The target is the FAD assembly factor SdhE from Methylomicrobium: MASQVLKNLKIYEVYIQYWDPDANDTFLLVGLRGWLHDHADELNVAQAKRLRATDEQVLQLVAQNYEETEDTVDLRLIAEIIKLRR

The starting antibody Fv, numbered sequentially along each chain, is: VH: EVQLVESGGGLVQPGGSLRLSCAASGFTFSDYNMNWVRQAPGKGLEWVSYISDDSSYIYYADSVKGRFTISRDNAKNSLYLQMNSLRAEDTAVYYCARNDFPVTRGWSPNIIAYWGQGTLVTVSS VL: DIVMTQSPLSLPVTPGEPASISCRSSQSRGGKERKVLVDWYLQKPGQSPQLLIYLNSFRASGVPDRFSGSGSGTDFTLKISRVEAEDVGVYYCMQVRRPYTFGQGTRLEIK

The predicted pose of the binder on its target:
């Protein structure tokens, strides 16, 4: 059985890769990123690098969409979770 | 093992009502979002309705809005579909379906992985 | 609503050969094309649907690696590298934005 942390990491990667300001499900990604934060110790080194790469994509999307809107609030909440990763 | 068993299908006249039930076992029912999906005889699949684990989010296909009501009773491990004002085009096998992932932090992708055997609803005069 | 269009609708295949099924999303009204993610299902004769691929490319548990999904944006493909007799049935794509919508199905059969 594949680990749940790897499955959720892959889902995070796909949702951010296909992030769309018109998507009606993007606000649910905050829970997913929060779950990954809580389970970060279950990631191996390679998987942790993948999480950081996807987090960087989120930060780039926030920078490209610097005005806070209903469509970008999820990205900004995820960015706050990323800051807690230290 | 995950089991989903639908019941309550049958023959009904147009304008009539039916209530479908789905009995769940083999998993913690209250942790999962649930769906109804239907398939008219000889036709493709059509998503009908979705209900979140705690019933706080409920969605319907446009074709059934206002006529169908999804509900669940987590104490009884049961999912329901109340169908009112039935039409001939509602004739289908109705499947109860569970998502692949449990809800955590209010999140679960809607990946429909486990399907019951279906129950047939026939709307005919 | 987002409409999913599959092609081909009927796909006869010689055993051992590859098969490819495409699925494309579009809006039912004029407007911007919205990017989607798709899941793929197989319904074998007389059975309930079973999940094959979720979120474009992830294989569901127990699905052989001869099945693969690819694509992005609005165009998606399910591939079977070597068709076996047990692969007979109807294949559906489903896009995962609410309201969820299925393609019309592709019937795969052995010729």

All structures and outcomes here are computed predictions, untested by experiment.

If VH p.Phe101Ile and p.Gly106Ser were made, binding would probably be compromised. These CDR-H3 edits replace an aromatic ring with a branched chain and restrict a flexible glycine. Neither this variant nor the starting design can be placed reliably on the target, so contacts cannot explain the result.

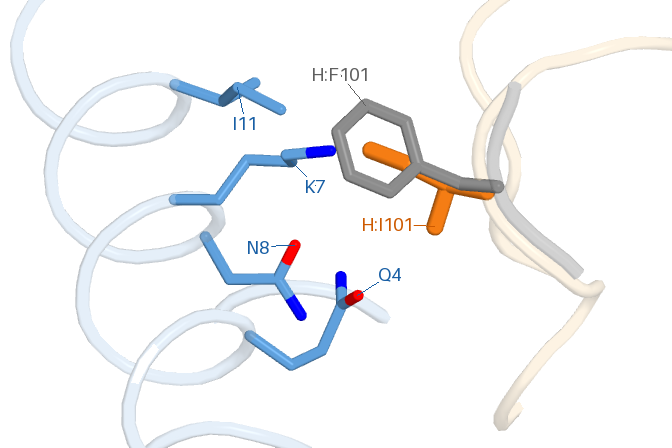
VH p.Phe101Ile near target Gln4, Lys7, Asn8 and Ile11, with the old side chain gray, the new one orange and target residues blue. Throughout, dashed lines are the polar contacts of just the one model drawn; the description keeps to bonds found in a majority of the models.

Introduce VL p.Arg97Ile and what you get is a predicted decline in binding. CDR-L3 loses a positive charge and several hydrogen-bond donors. The pose stays uncertain, but the edit stands alone, so arginine appears to suit this position better than isoleucine.

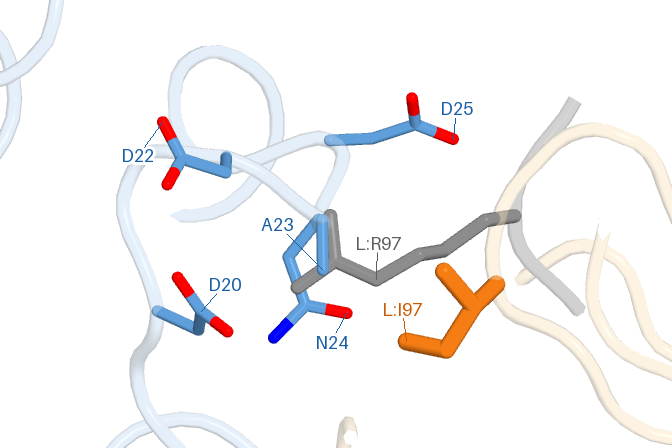
VL p.Arg97Ile with target Asp20, Asp22 and Asp25.

Under VL p.Arg34Tyr and p.Leu55Asn, computed affinity goes down. The first edit removes a charge from CDR-L1, and the second makes a hydrophobic CDR-L2 position polar. Either could be responsible, and no dependable structure separates them.

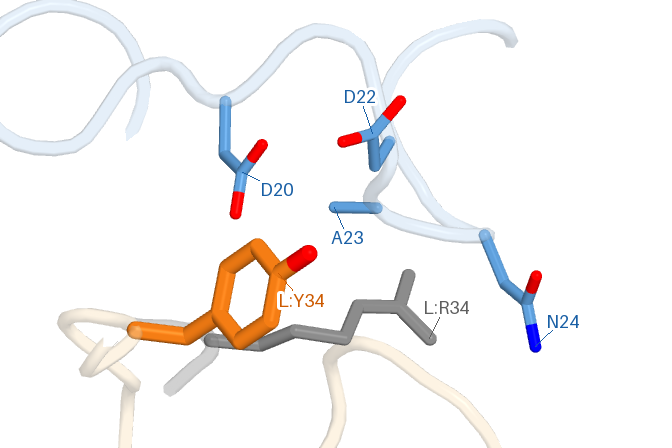
VL p.Arg34Tyr with target Asp20, Asp22, Ala23 and Asn24.

The predicted affinity class for VL p.Leu55Pro with p.Arg97Thr is compromised. Proline constrains the CDR-L2 backbone, while threonine has neither the reach nor the charge of arginine. The binding geometry remains unresolved.

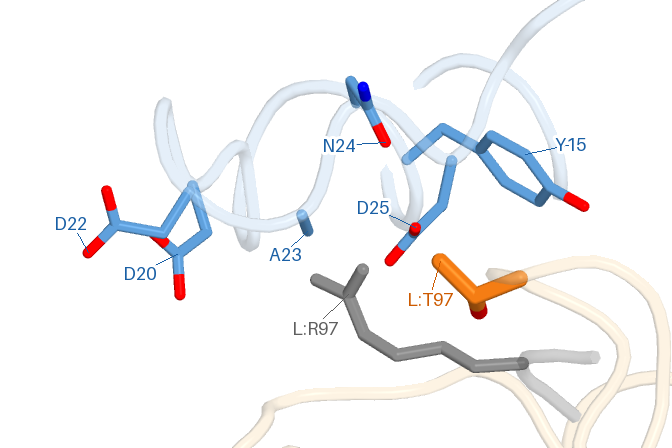
VL p.Arg97Thr with target Tyr15, Asp20, Asp22 and Asp25.

The combination of VH p.Thr104Asn and VL p.Asn56Val lowers modelled affinity. CDR-H3 exchanges a branched hydroxyl side chain for an amide, and CDR-L2 exchanges an amide for a small hydrophobic group. No trustworthy contacts show which matters.

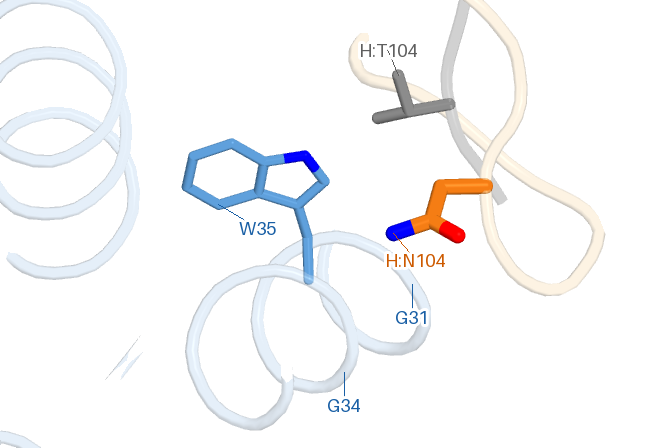
VH p.Thr104Asn with target Gly31, Gly34 and Trp35.

If VH p.Phe101Arg were made, binding would probably weaken. The pose is again unsettled, but both replacements of this phenylalanine have now fared worse, this one unaccompanied. The ring may supply a flat hydrophobic surface that the alternatives lack.

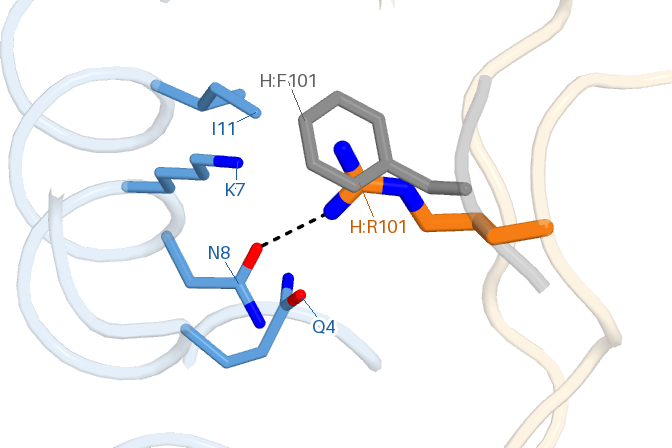
VH p.Phe101Arg with target Gln4, Lys7, Asn8 and Ile11.

Introduce VL p.Asn56Ser with p.Arg97Ser and expected binding declines. Both light-chain positions become small and polar, and no clear binding mode emerges. The result fits a need for VL Arg97, although the second substitution clouds that reading.

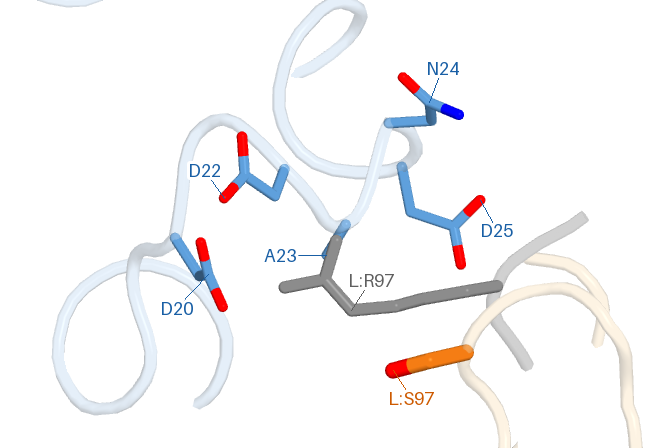
VL p.Arg97Ser with target Asp20, Asp22, Asn24 and Asp25.

Under VL p.Arg97Tyr, predicted affinity falls. Tyrosine is large and can donate a hydrogen bond, yet it does not stand in for arginine. With no firm pose to inspect, the loss of positive charge is a plausible cause, since every replacement here shares it.

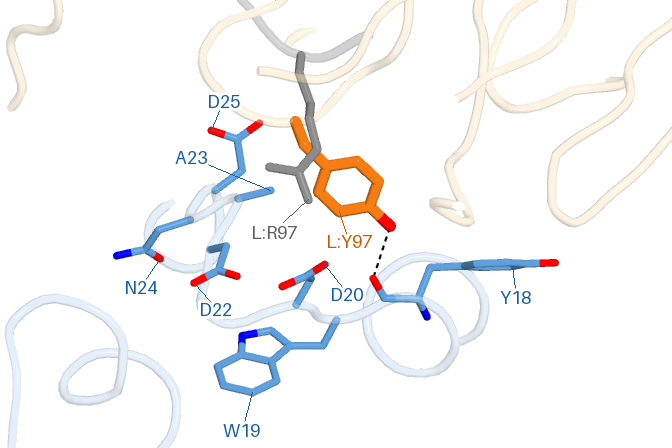
VL p.Arg97Tyr with target Tyr18, Trp19, Asp20 and Asp25.

For VL p.Phe58Met with p.Arg98Tyr, the computed affinity class is essentially unaltered. Methionine keeps the CDR-L2 position hydrophobic, while tyrosine removes a charge from CDR-L3. Both may be tolerated, or their effects may cancel; the uncertain placement cannot say. The edits are not kept.

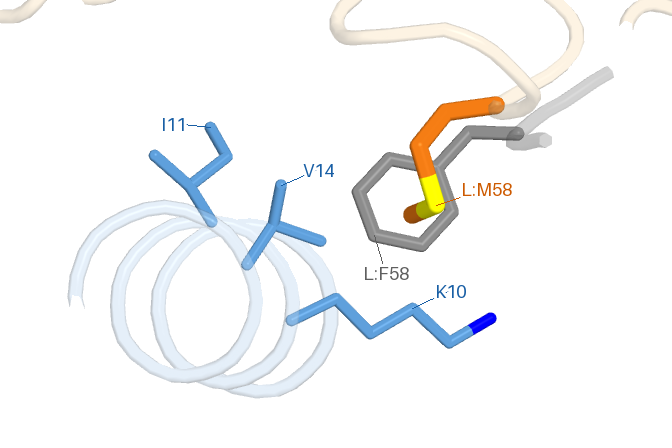
VL p.Phe58Met with target Lys10, Ile11 and Val14.

Together, VH p.Gly106Trp and VL p.Arg97Gln compromise predicted affinity. Tryptophan adds considerable bulk to CDR-H3, and glutamine preserves some of arginine's polarity without its charge. No reliable interface is available to apportion the loss.

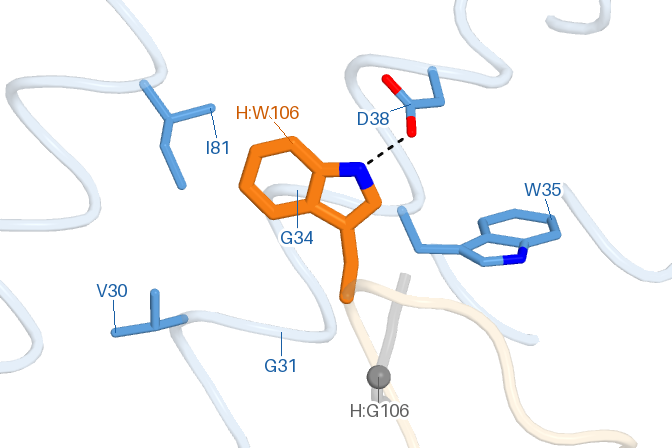
VH p.Gly106Trp with target Val30, Gly31, Gly34 and Trp35, the old binder laid onto the new pose.

If VL p.Leu55Ile were made, binding would probably suffer. The two residues match in size and are both hydrophobic, but isoleucine branches closer to the backbone. Shape may therefore matter here, though the model offers no dependable contacts to confirm it.

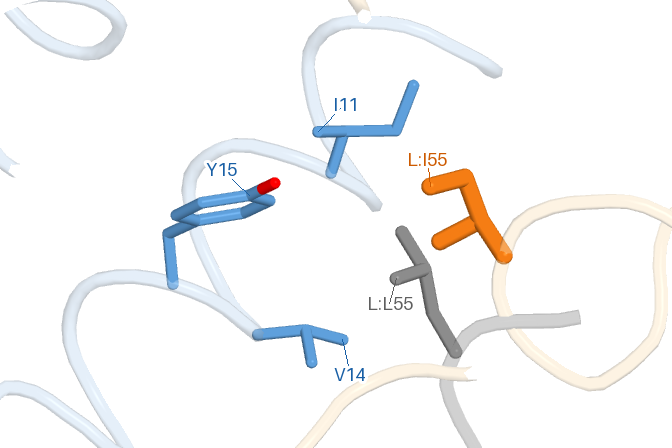
VL p.Leu55Ile with target Ile11, Val14 and Tyr15.

Introduce VH p.Tyr57Glu with VL p.Leu55Phe and the prediction is poorer binding. CDR-H2 trades a ring for an acid, and CDR-L2 gains a bulkier hydrophobic group. The pose is still undetermined, and the starting sequence remains the best design so far.

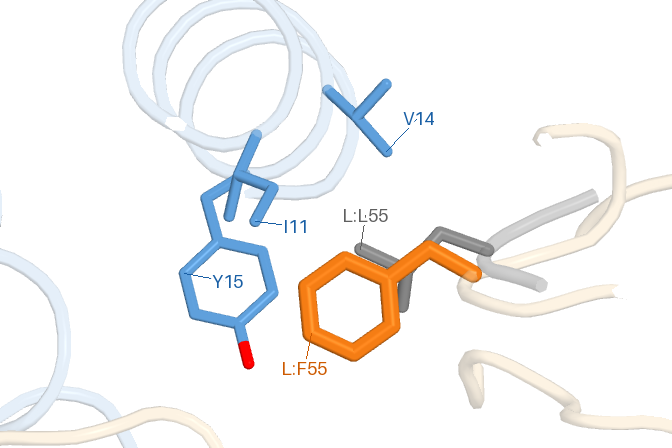
VL p.Leu55Phe with target Ile11, Val14 and Tyr15.

Under VH p.Asn33Val and p.Ser108Asp, predicted affinity goes up. The binder now adopts a definite pose, in which VH Asp108 of CDR-H3 forms a salt bridge with target Lys7. VH Val33, in CDR-H1, makes no lasting contact. The charge pair may help anchor the loop against a target helix, but neither edit is tested alone. Both are carried forward.

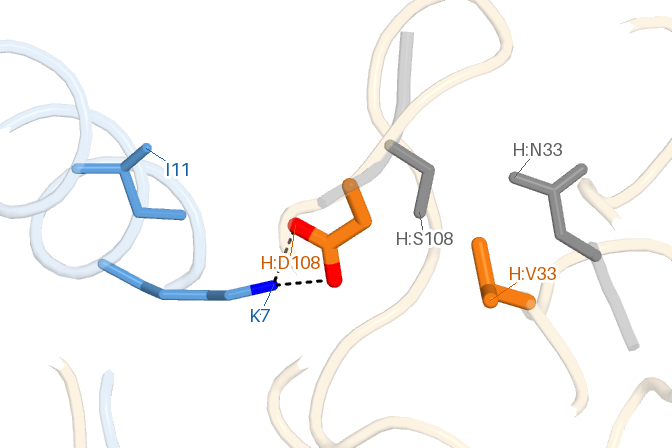
VH p.Ser108Asp and p.Asn33Val, with target Lys7 and Ile11.

The modelled affinity class for VH p.Pro109Asp is improved. Proline at this CDR-H3 position rests against target Ile11 and Tyr15, whereas aspartate only grazes those two and target Lys7. Nearby, VH Phe101 leaves target Lys7 and gains contact with target Trp35, and VH Asn110 gains a hydrogen bond to target Tyr15. The benefit thus seems indirect: removing proline may let the loop settle differently, and an acid may be welcome near the lysine. This becomes the best design so far.

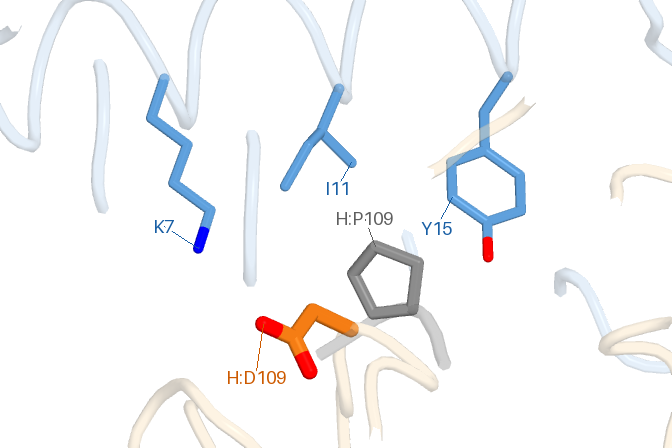
VH p.Pro109Asp with target Lys7, Ile11 and Tyr15.

The pairing of VH p.Ile112Glu and VL p.Asn56Leu boosts computed affinity. Neither residue at VH position 112 holds a contact with the target. In CDR-L2, asparagine only brushes target Tyr18, while leucine lies against it, a natural match for an aromatic ring.

The pose also shifts. VH Val33 and Tyr50 now meet target Phe27, and VH Tyr50 hydrogen-bonds to target Asp25. In exchange, VH Asp100 loses its salt bridge to target Lys7, and VH Phe101 leaves target Gln4 and Trp35. Better burial of the target's aromatic rings may outweigh these losses, though neither edit can be credited separately. Both are retained.

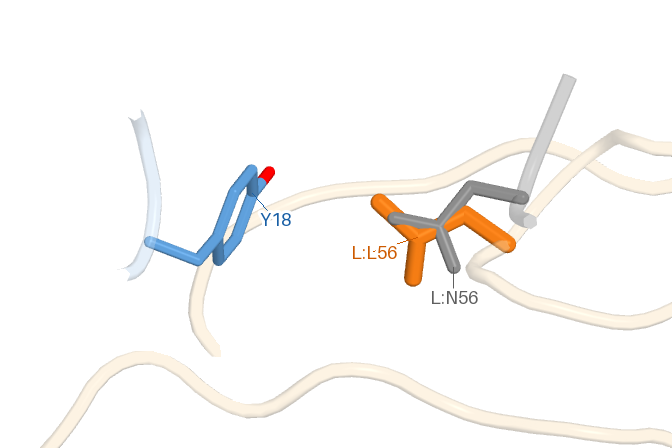
VL p.Asn56Leu with target Tyr18.

If VL p.Arg98Gly were made, binding would probably be little changed. The CDR-L3 arginine forms a salt bridge with target Asp25 and both contacts and hydrogen-bonds to target Asn24; glycine merely skims target Ala23. VH Tyr50 also loses target Asp25 and Phe27, and VH Tyr59 loses its hydrogen bond to target Glu70. However, VH Tyr57 and Tyr59 engage target Asn24, and VL Leu55 reaches target Tyr15. These gains may compensate, suggesting that a well-connected residue can still be replaceable. The edit is not adopted.

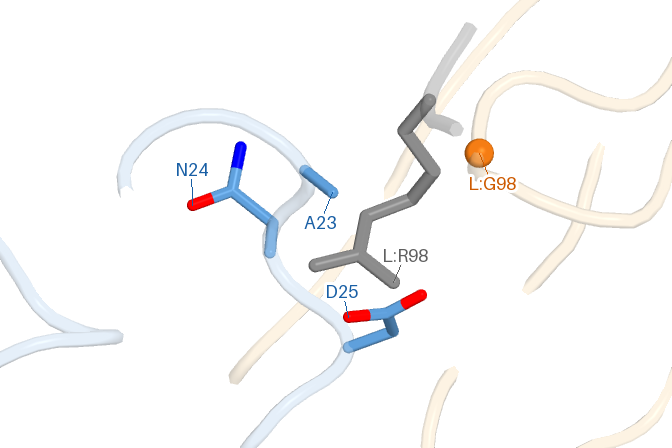
VL p.Arg98Gly with target Ala23, Asn24 and Asp25.

Introduce VH p.Asp53Phe with p.Asn110Ile and what you get is a large predicted decline in binding. VH Asp53, in CDR-H2, lightly touches target Phe27, and VH Asn110, in CDR-H3, hydrogen-bonds to target Lys7. Neither hydrophobic replacement keeps a stable contact. Losses spread to VH Tyr50 with target Asp25, VH Ser52 with target Phe27, and VH Phe101 with target Ile11. New contacts from VL Leu55 to target Tyr15 and VL Phe58 to target Lys7 evidently fall short. The pair seems to unseat both heavy-chain loops, with each edit's share unknown, and is discarded.

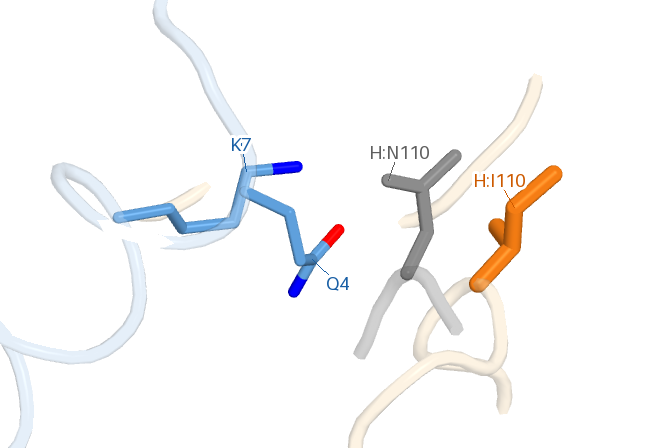
VH p.Asn110Ile with target Gln4 and Lys7.

The best design overall carries VH p.Asn33Val, p.Ser108Asp, p.Pro109Asp and p.Ile112Glu, together with VL p.Asn56Leu. It is predicted to bind far better than the start, with a moderately confident interface.

Its sequence is: VH: EVQLVESGGGLVQPGGSLRLSCAASGFTFSDYVMNWVRQAPGKGLEWVSYISDDSSYIYYADSVKGRFTISRDNAKNSLYLQMNSLRAEDTAVYYCARNDFPVTRGWDDNIEAYWGQGTLVTVSS VL: DIVMTQSPLSLPVTPGEPASISCRSSQSRGGKERKVLVDWYLQKPGQSPQLLIYLLSFRASGVPDRFSGSGSGTDFTLKISRVEAEDVGVYYCMQVRRPYTFGQGTRLEIK

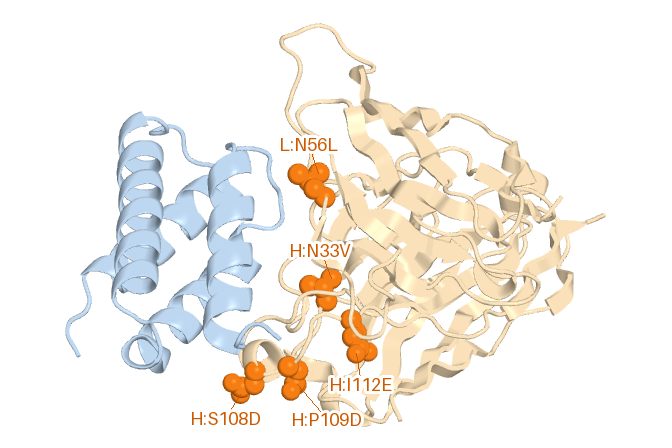
The whole final complex, with the target pale blue, the binder pale orange and side chains that differ from the start as orange spheres.

The predictions favor hydrophobic and aromatic side chains over the target's helices. VH Phe101, Trp107 and Ile111 and VL Tyr54, Leu55 and Phe58 surround target Ile11, with VH Trp107 also reaching target Leu32 and Trp35. VL Lys35, Leu37 and Leu56 cover target Tyr18, while VH Val33, Tyr50, Ser52, Tyr57 and Val103 gather around target Phe27.

Around these patches, the models favor polar partners. VL Arg34 and Arg97 pair with Asp20 in the target's acidic loop, and VL Arg98 pairs with target Asp25, although this last arginine appears dispensable. VH Tyr50, Tyr57 and Tyr59 hydrogen-bond to target Asp25, Asp74 and Glu70, respectively. In CDR-H3, acids are favored at positions 108 and 109. VH Asp108 ends up hydrogen-bonded to target Trp35 rather than paired with target Lys7, which is met by VH Asn110.

The predictions argue against neutralizing VL Arg97, replacing VL Leu55 even with its isomer, putting arginine at VH position 101, or making VH positions 53 and 110 hydrophobic together. The first three cautions come from designs with uncertain poses, so their structural basis is inferred from the final model.